# Fitting an antibody to the helices and loops of an EIIB domain

A surface that mixes acidic side chains, nonpolar patches and exposed backbone poses a chemical problem: a binder has to cover it without leaving polar groups cut off from water and unpaired. The site here was such a surface, on a PTS EIIB type-3 domain-containing protein from Actinomycetota, and the binder was an antibody Fv.

Target sequence: MTQVLVVCAAGASSTFLVRRLTDLASAAGLTWSFAPSSVDSIRDDSTSIVAVSSHVATPQVLDSLITRGISHVVLPDTVRGGFGAEDALAEILSFVDDNDGHAGSIVEPHRVEGTN

Starting Fv: VH: QVQLVQSGAEVKKPGASVKVSCKASGYTFTRHYINWMRQAPGQGLEWMGSINPSSGGTTYADKFQGRVTFTLDTSISTAYMELSRLRSDDTAVYYCARESRDWGSFGYWGQGTLVTVSS VL: DVVMTQSPLSLPVTLGQPASISCRSSQSLSRPDGRHYLHWYLQKPGQSPQLLIYLVIVRYSGVPDRFSGSGSGTDFTLKISRVEAEDVGVYYCMQFLDSRATFGQGTKLEIK

The two are predicted to dock like this:
Amino acid sequence: MTQVLVVCAAGASSTFLVRRLTDLASAAGLTWSFAPSSVDSIRDDSTSIVAVSSHVATPQVLDSLITRGISHVVLPDTVRGGFGAEDALAEILSFVDDNDGHAGSIVEPHRVEGTN
Amino acid sequence: QVQLVQSGAEVKKPGASVKVSCKASGYTFTRHYINWMRQAPGQGLEWMGSINPSSGGTTYADKFQGRVTFTLDTSISTAYMELSRLRSDDTAVYYCARESRDWGSFGYWGQGTLVTVSS
Amino acid sequence: DVVMTQSPLSLPVTLGQPASISCRSSQSLSRPDGRHYLHWYLQKPGQSPQLLIYLVIVRYSGVPDRFSGSGSGTDFTLKISRVEAEDVGVYYCMQFLDSRATFGQGTKLEIK
Repeated sequence: MTQVLVVCAAGASSTFLVRRLTDLASAAGLTWSFAPSSVDSIRDDSTSIVAVSSHVATPQVLDSLITRGISHVVLPDTVRGGFGAEDALAEILSFVDDNDGHAGSIVEPHRVEGTN
Repeated sequence: QVQLVQSGAEVKKPGASVKVSCKASGYTFTRHYINWMRQAPGQGLEWMGSINPSSGGTTYADKFQGRVTFTLDTSISTAYMELSRLRSDDTAVYYCARESRDWGSFGYWGQGTLVTVSS
Repeated sequence: DVVMTQSPLSLPVTLGQPASISCRSSQSLSRPDGRHYLHWYLQKPGQSPQLLIYLVIVRYSGVPDRFSGSGSGTDFTLKISRVEAEDVGVYYCMQFLDSRATFGQGTKLEIK
């Protein structure tokens, strides 16, 4: 199960964004977990994808995530104040598609036969 | 950035073959299927099939089975589509597109290659 | 093979008005994973197709929020809340089931 940690400048914004992302992902048929987080609370051994709002994505924050080997994506500027969940989901899904963040998992699920 | 650049337009006679190239850049070529489509003048899009650049495995739409062959040259990140025994109704623009690994959508398309088949 | 049927095939719209395009599949596109691999493309005049919406509802990067998708099973809809001049072109739905893709016939959107 893919887990996404959402980091915004303000905690209330993260909670609203996470709620909307969860609803959208479910509607798209994704059984993913979204949770609000902060840069300081992310564990060094985290395997979650970290979605960082553009306002939080300073060079210092990004360098820290890179150095710690934490998978991360910077959300577009349209994602702010708990708004823009559609754009956020699209950016996260584009990141997943372009990266091996799910290495060892089955890829091309649309090519798997339709047996239950 | 991801880019697919196709070979130039071709004019062919009935009975000939054509080979269209699709050169990929900006990503790891072997990680994404390449799909081929065509579009006859004034008509809709038609899926021709796909190739896995990692394995070379192909799937052809039934309509083209036996006339189309997809091949690769991974050393130059290039896919090829060859259509044989051409006829006038094969006149179309041919497209390559990169397939999303997880979603099955085509986010990146080549510019298209016009193949004209006339006597 | 899965047949995708679009309606209308021709859609003249006044600027600023909403537009709606229907796509119906000959069999359910629902997968055991809960997903529908149903996507929408726009082909502007003289251009290659471009992805608009995938997985029924997800807007592709850079697509304006006036575009939305909905549906499940066999019935899917693309909506444009307020048509702009740049929206002119041919819209295609596409399914990708069991390693085989099929497109709808296309819907030509024009400004009247």

All structures and binding changes below were predicted by computation, and none was observed experimentally. Antibody residues are labelled HC (heavy chain) or LC (light chain) and numbered sequentially along each chain. Each step was built on and compared with the current lead, the best design up to that point.

## 1. HC R31S

There was reason to expect that HC R31S would make binding neither stronger nor weaker. In CDR-H1, the arginine had formed a salt bridge with target D100 and a hydrogen bond to the backbone of target D98, whereas serine only grazed target I106. Those bonds apparently added little, perhaps because water competed for them. The lead was unchanged.

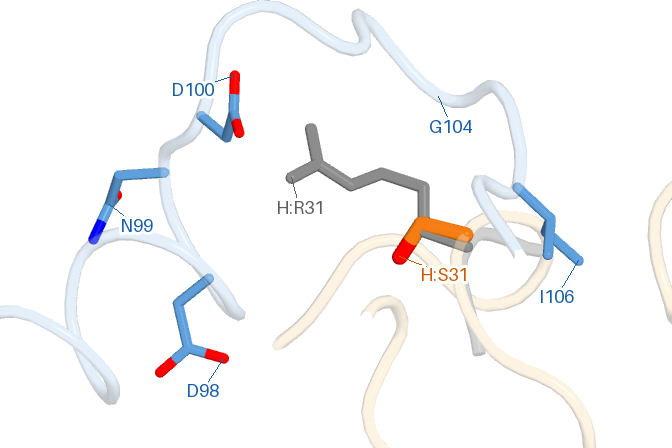
HC R31S near target D98, D100 and I106, with the old side chain gray, the new one orange and target residues blue. These views use one predicted model apiece and draw its polar contacts as dashes; a bond that most other predictions lack is treated as absent in the text.

## 2. LC S99D

With LC S99D, recognition of the target was predicted to continue essentially unaltered. The CDR-L3 serine had rested against target R111 and bonded to its backbone; aspartate bonded to that residue through its own backbone. The pose shifted, with gains and losses elsewhere that may have cancelled out. Serine stayed.

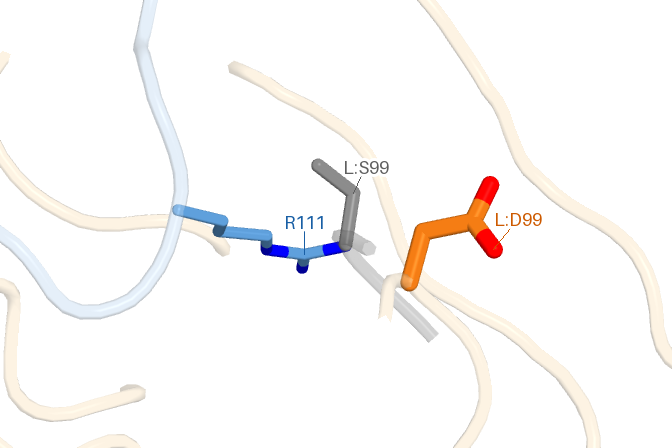
LC S99D beside target R111.

## 3. LC I57V

The LC I57V variant looked, in the model, like neither a better nor a worse binder than the current lead. Although one carbon smaller, valine covered the same target residues, A27 and A28, from CDR-L2. Isoleucine was retained.

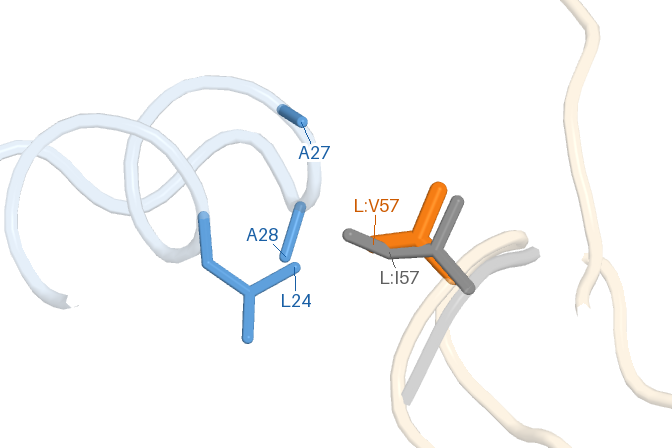
LC I57V beside target L24, A27 and A28.

## 4. HC W103Q

HC W103Q diminished predicted binding. The CDR-H3 tryptophan had lain against target L30, W32, L93, V96 and D97 and hydrogen-bonded to the backbone of target L93. The variant could not be placed reliably, so its contacts were unknown, but polar glutamine was plausibly a poor substitute for a broad ring on this largely nonpolar patch. It was dropped.

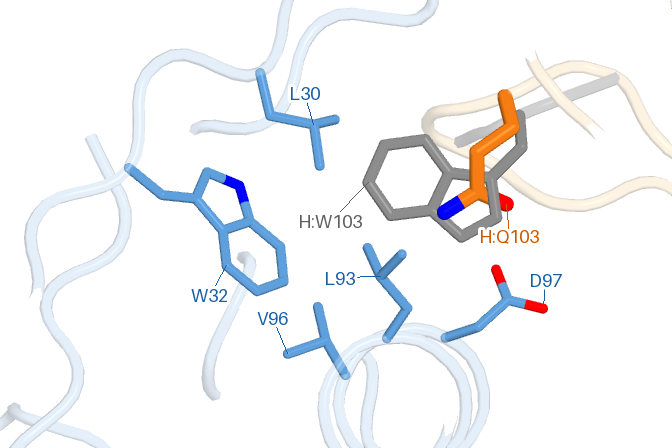
HC W103Q with target L30, W32, L93, V96 and D97.

## 5. HC D102F

HC D102F was expected to strengthen binding. The aspartate had held a negative charge close to that of target D97. Phenylalanine kept the backbone hydrogen bond to that residue and packed against target V96, D97, V107 and P109. Relieving repulsion and burying nonpolar surface probably both helped, despite the loss of a salt bridge between HC R98 and target D98. This variant became the current lead.

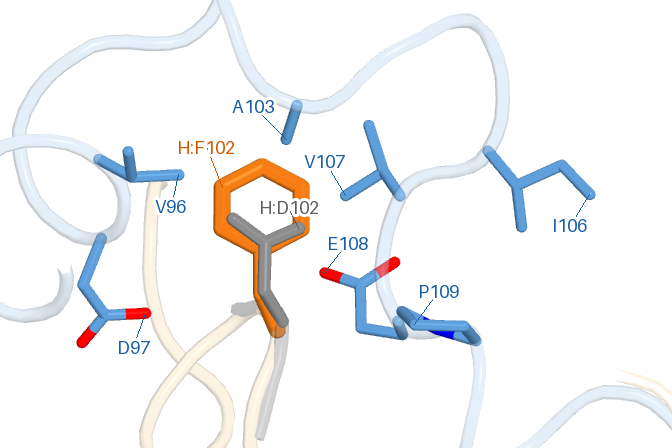
HC D102F among target V96, D97, V107 and P109.

## 6. HC R101H

With HC R101H in place, computed recognition remained about the same. Histidine gave up the arginine's salt bridge to target D100 and its bonds to the backbone of target V96 and D97. It kept its own backbone bond to target D97 and leaned on target E108, suggesting that a full positive charge was dispensable here. The mutation was not carried forward.

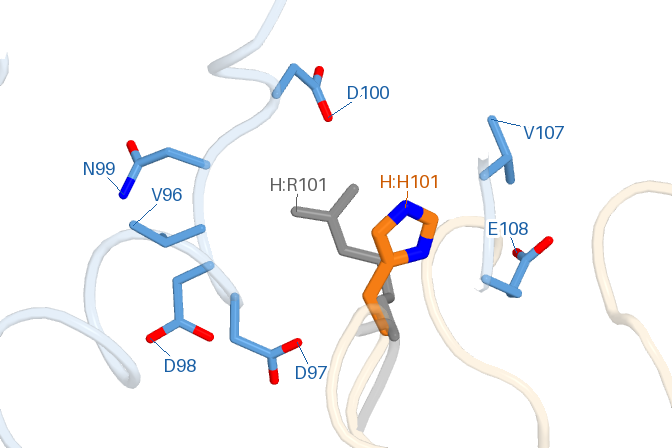
HC R101H near target V96, D97, D100 and E108.

## 7. HC W103A

The modelled HC W103A variant looked like a worse binder than the current lead. Alanine merely brushed target L93 and H110, losing the tryptophan's broad packing and its hydrogen bond. New contacts from HC H32 and HC R98 apparently could not compensate. Tryptophan stayed, having outperformed both a polar and a small replacement.

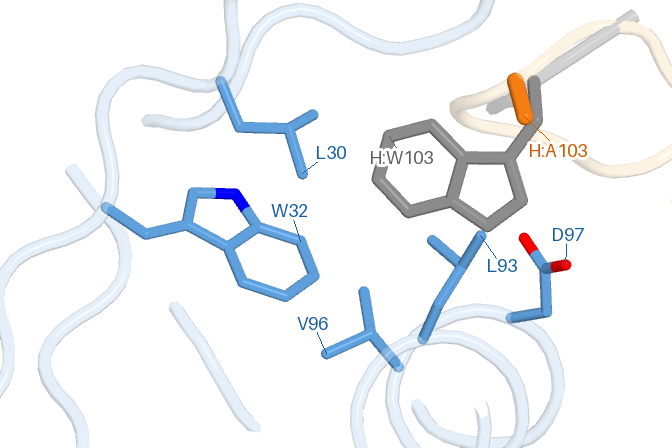
HC W103A facing target L30, W32, L93, V96 and D97.

## 8. HC Y33N + LC H36I

HC Y33N + LC H36I enhanced predicted binding. The HC tyrosine had packed against target E108 and R111, while asparagine scarcely reached the latter. The LC histidine had lacked a stable contact, while isoleucine settled on target A28 and G29 and made a backbone-to-backbone hydrogen bond with the former. That foothold offered a plausible explanation, but neither mutation was tested alone. Both entered the current lead.

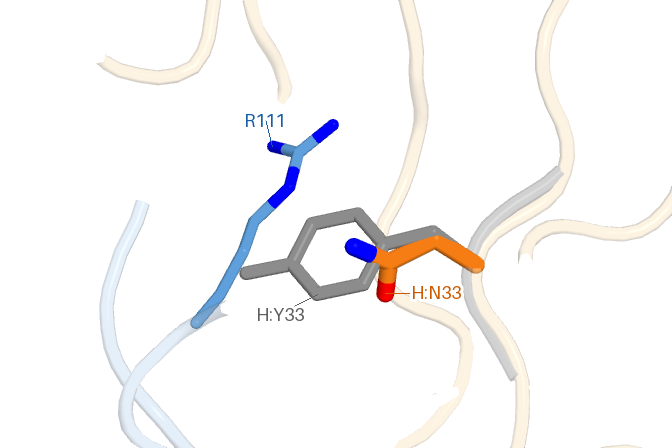
HC Y33N near target R111, with the old binder laid onto the new pose.

## 9. HC F102D

There was reason to expect much weaker binding from HC F102D. By now the ring touched target V96, D97, G104, V107, E108 and P109. Restoring aspartate removed this packing and again put like charges together at target D97. The pose shifted, and HC E99 and HC S100 lost hydrogen bonds. The reversal supported the reading of step 5, and phenylalanine was kept.

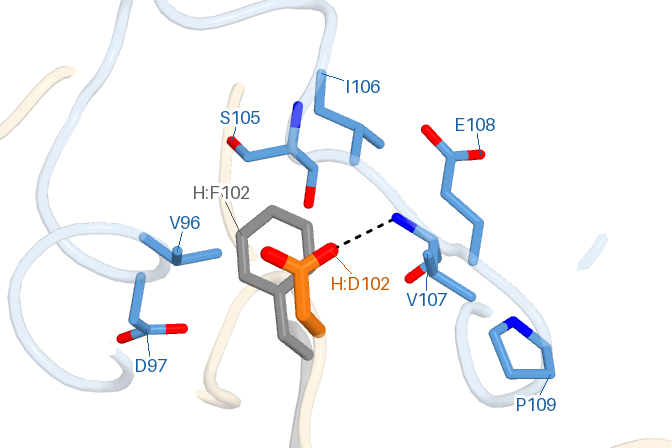
HC F102D among target V96, D97, V107, E108 and P109.

## 10. LC R35F + LC L55V

With LC R35F + LC L55V, recognition was predicted to deteriorate sharply. Phenylalanine kept the arginine's contact with target L30 and added target W32, but lost a hydrogen bond to the backbone of target E108. Valine packed against target A28, where leucine had only skimmed target A28 and L93. These contacts did not readily explain so large a decline, and the blame could not be divided. Both mutations were discarded.

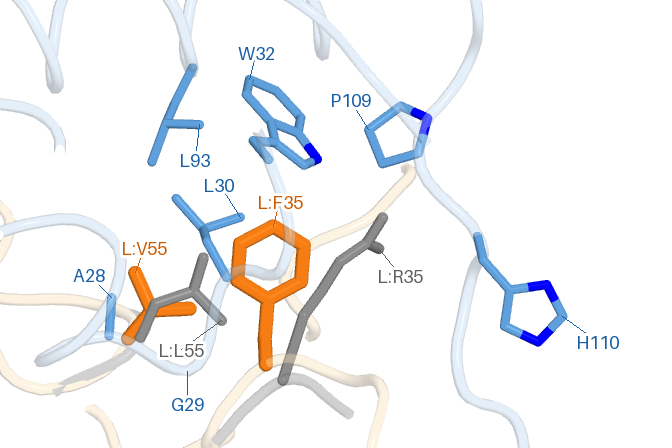
LC R35F + LC L55V near target A28, L30, W32 and L93.

## 11. LC R35N + LC Y37R

The LC R35N + LC Y37R variant looked about equal to the current lead in predicted binding. Asparagine made only glancing contact with target A28, G29 and L30. The new arginine lay against target H110, as tyrosine had, and gained a hydrogen bond to it while HC E99 lost one. The mutations might have been individually neutral or might have offset each other. Neither was adopted.

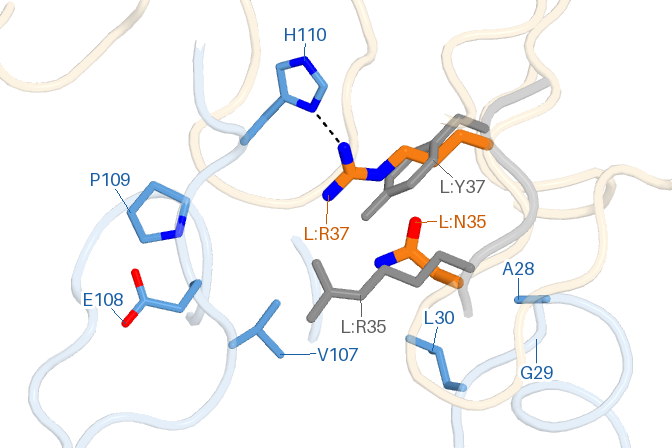
LC R35N + LC Y37R near target A28, G29, L30, E108 and H110.

## 12. HC R31H + LC S99D

Computed binding was diminished by HC R31H + LC S99D. Histidine still touched target D100 but lost the salt bridge, while aspartate turned a faint contact with target R111 into a salt bridge. Mutations at each position had been neutral in steps 1 and 2, but on a different lead and with serine at HC 31, so the cause remained unresolved. The pair was rejected.

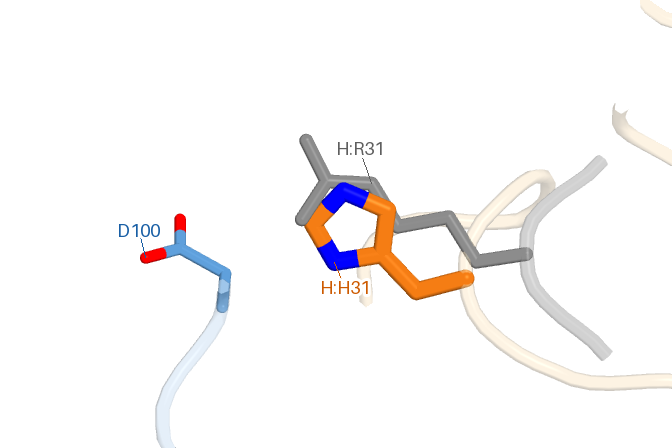
HC R31H beside target D100.

## 13. LC R35P

There were grounds to expect stronger binding from LC R35P. Proline kept the packing against target L30 and gave up the bond to the backbone of target E108. Next door, LC G34 gained a backbone-to-backbone hydrogen bond with target G29, and farther off HC T59 bonded to the backbone of target E113, although LC Y54 lost contact with target L93. Proline restricts backbone rotation and may have held CDR-L1 in a shape suited to the target. This variant became the current lead.

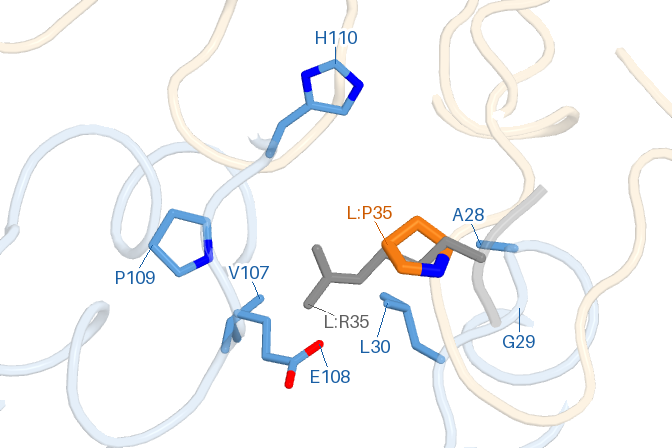
LC R35P near target G29, L30 and E108.

## 14. LC Y37R

With LC Y37R alone, modelled recognition continued much as before. Either side chain packed against target H110, suggesting that arginine's long, flat-ended side chain could stand in for the ring. Other contacts came and went without a net benefit, and tyrosine remained.

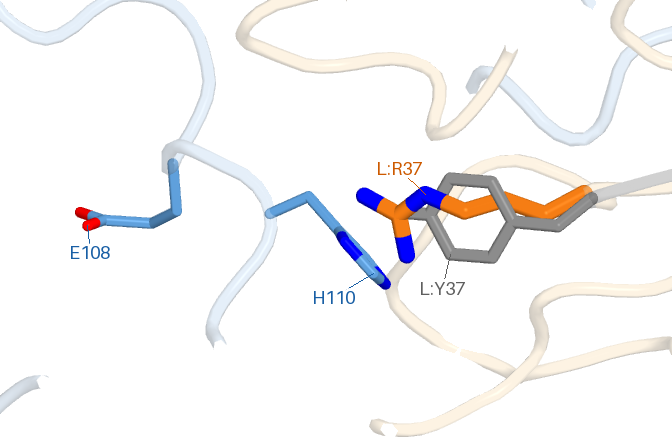
LC Y37R beside target E108 and H110.

## 15. LC P35N

The LC P35N variant looked like a far worse binder than the current lead in the prediction. Packing against target L30 gave way to marginal contacts with target A28, G29 and L30. The pose moved, and HC T59 and HC R101 lost bonds to the target backbone. This was consistent with a shaping role for proline, which was kept. Asparagine had seemed harmless in step 11, but there it replaced arginine and came with a second mutation.

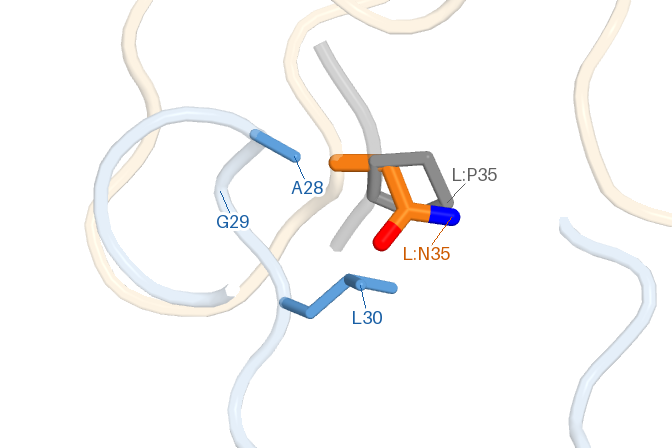
LC P35N beside target A28, G29 and L30.

## 16. LC V58Y

LC V58Y greatly diminished predicted binding. The CDR-L2 valine had sat against A90 and L93 on a target helix. No dependable pose emerged for the variant, so crowding by the larger tyrosine was only a possible explanation. Valine was retained.

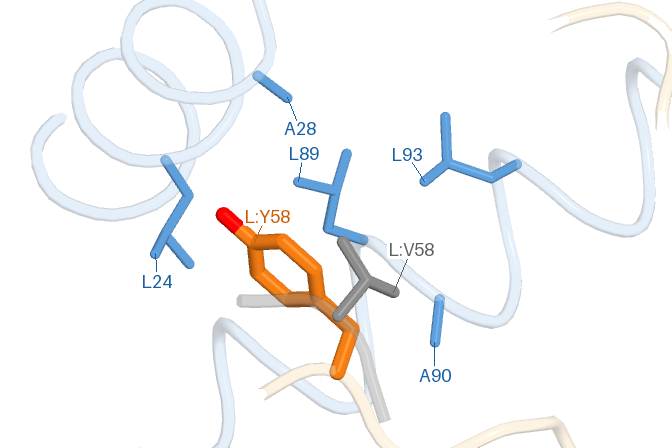
LC V58Y with target L89, A90 and L93.

## What the predictions favored

The best design was the lead from step 13, which carried HC Y33N + HC D102F + LC R35P + LC H36I. It was predicted to bind far better than the starting Fv, with a confidently modelled interface.

Final Fv: VH: QVQLVQSGAEVKKPGASVKVSCKASGYTFTRHNINWMRQAPGQGLEWMGSINPSSGGTTYADKFQGRVTFTLDTSISTAYMELSRLRSDDTAVYYCARESRFWGSFGYWGQGTLVTVSS VL: DVVMTQSPLSLPVTLGQPASISCRSSQSLSRPDGPIYLHWYLQKPGQSPQLLIYLVIVRYSGVPDRFSGSGSGTDFTLKISRVEAEDVGVYYCMQFLDSRATFGQGTKLEIK

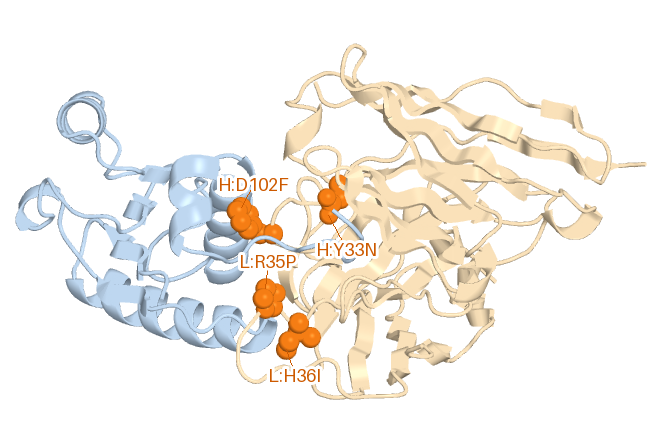
The final complex, with the target pale blue, the binder pale orange and side chains that differ from the start as orange spheres.

The predictions favored an interface carried by two aromatic residues in CDR-H3: HC F102 between target V96 and D97 and the loop around target P109, and HC W103 against target W32, L93 and V96. In CDR-L1 they favored rigid LC P35 on target L30, with neighboring backbone groups bonded to target A28 and G29. Nonpolar LC I36 fitted there too, although its benefit was seen only together with HC Y33N. Compact aliphatic side chains suited LC 57 and LC 58, against the target helices. There was more latitude at HC 31, HC 101, LC 37 and LC 99, where the single mutations tried changed little.

The changes to avoid, by these predictions, were an acid at HC 102 beside target D97, a small or polar replacement for HC W103, asparagine in place of LC P35, and a bulky ring at LC 58. The pairs LC R35F + LC L55V and HC R31H + LC S99D were also disfavored. Overall, the models suggested that this target rewards close nonpolar packing and paired backbones more reliably than any individual salt bridge.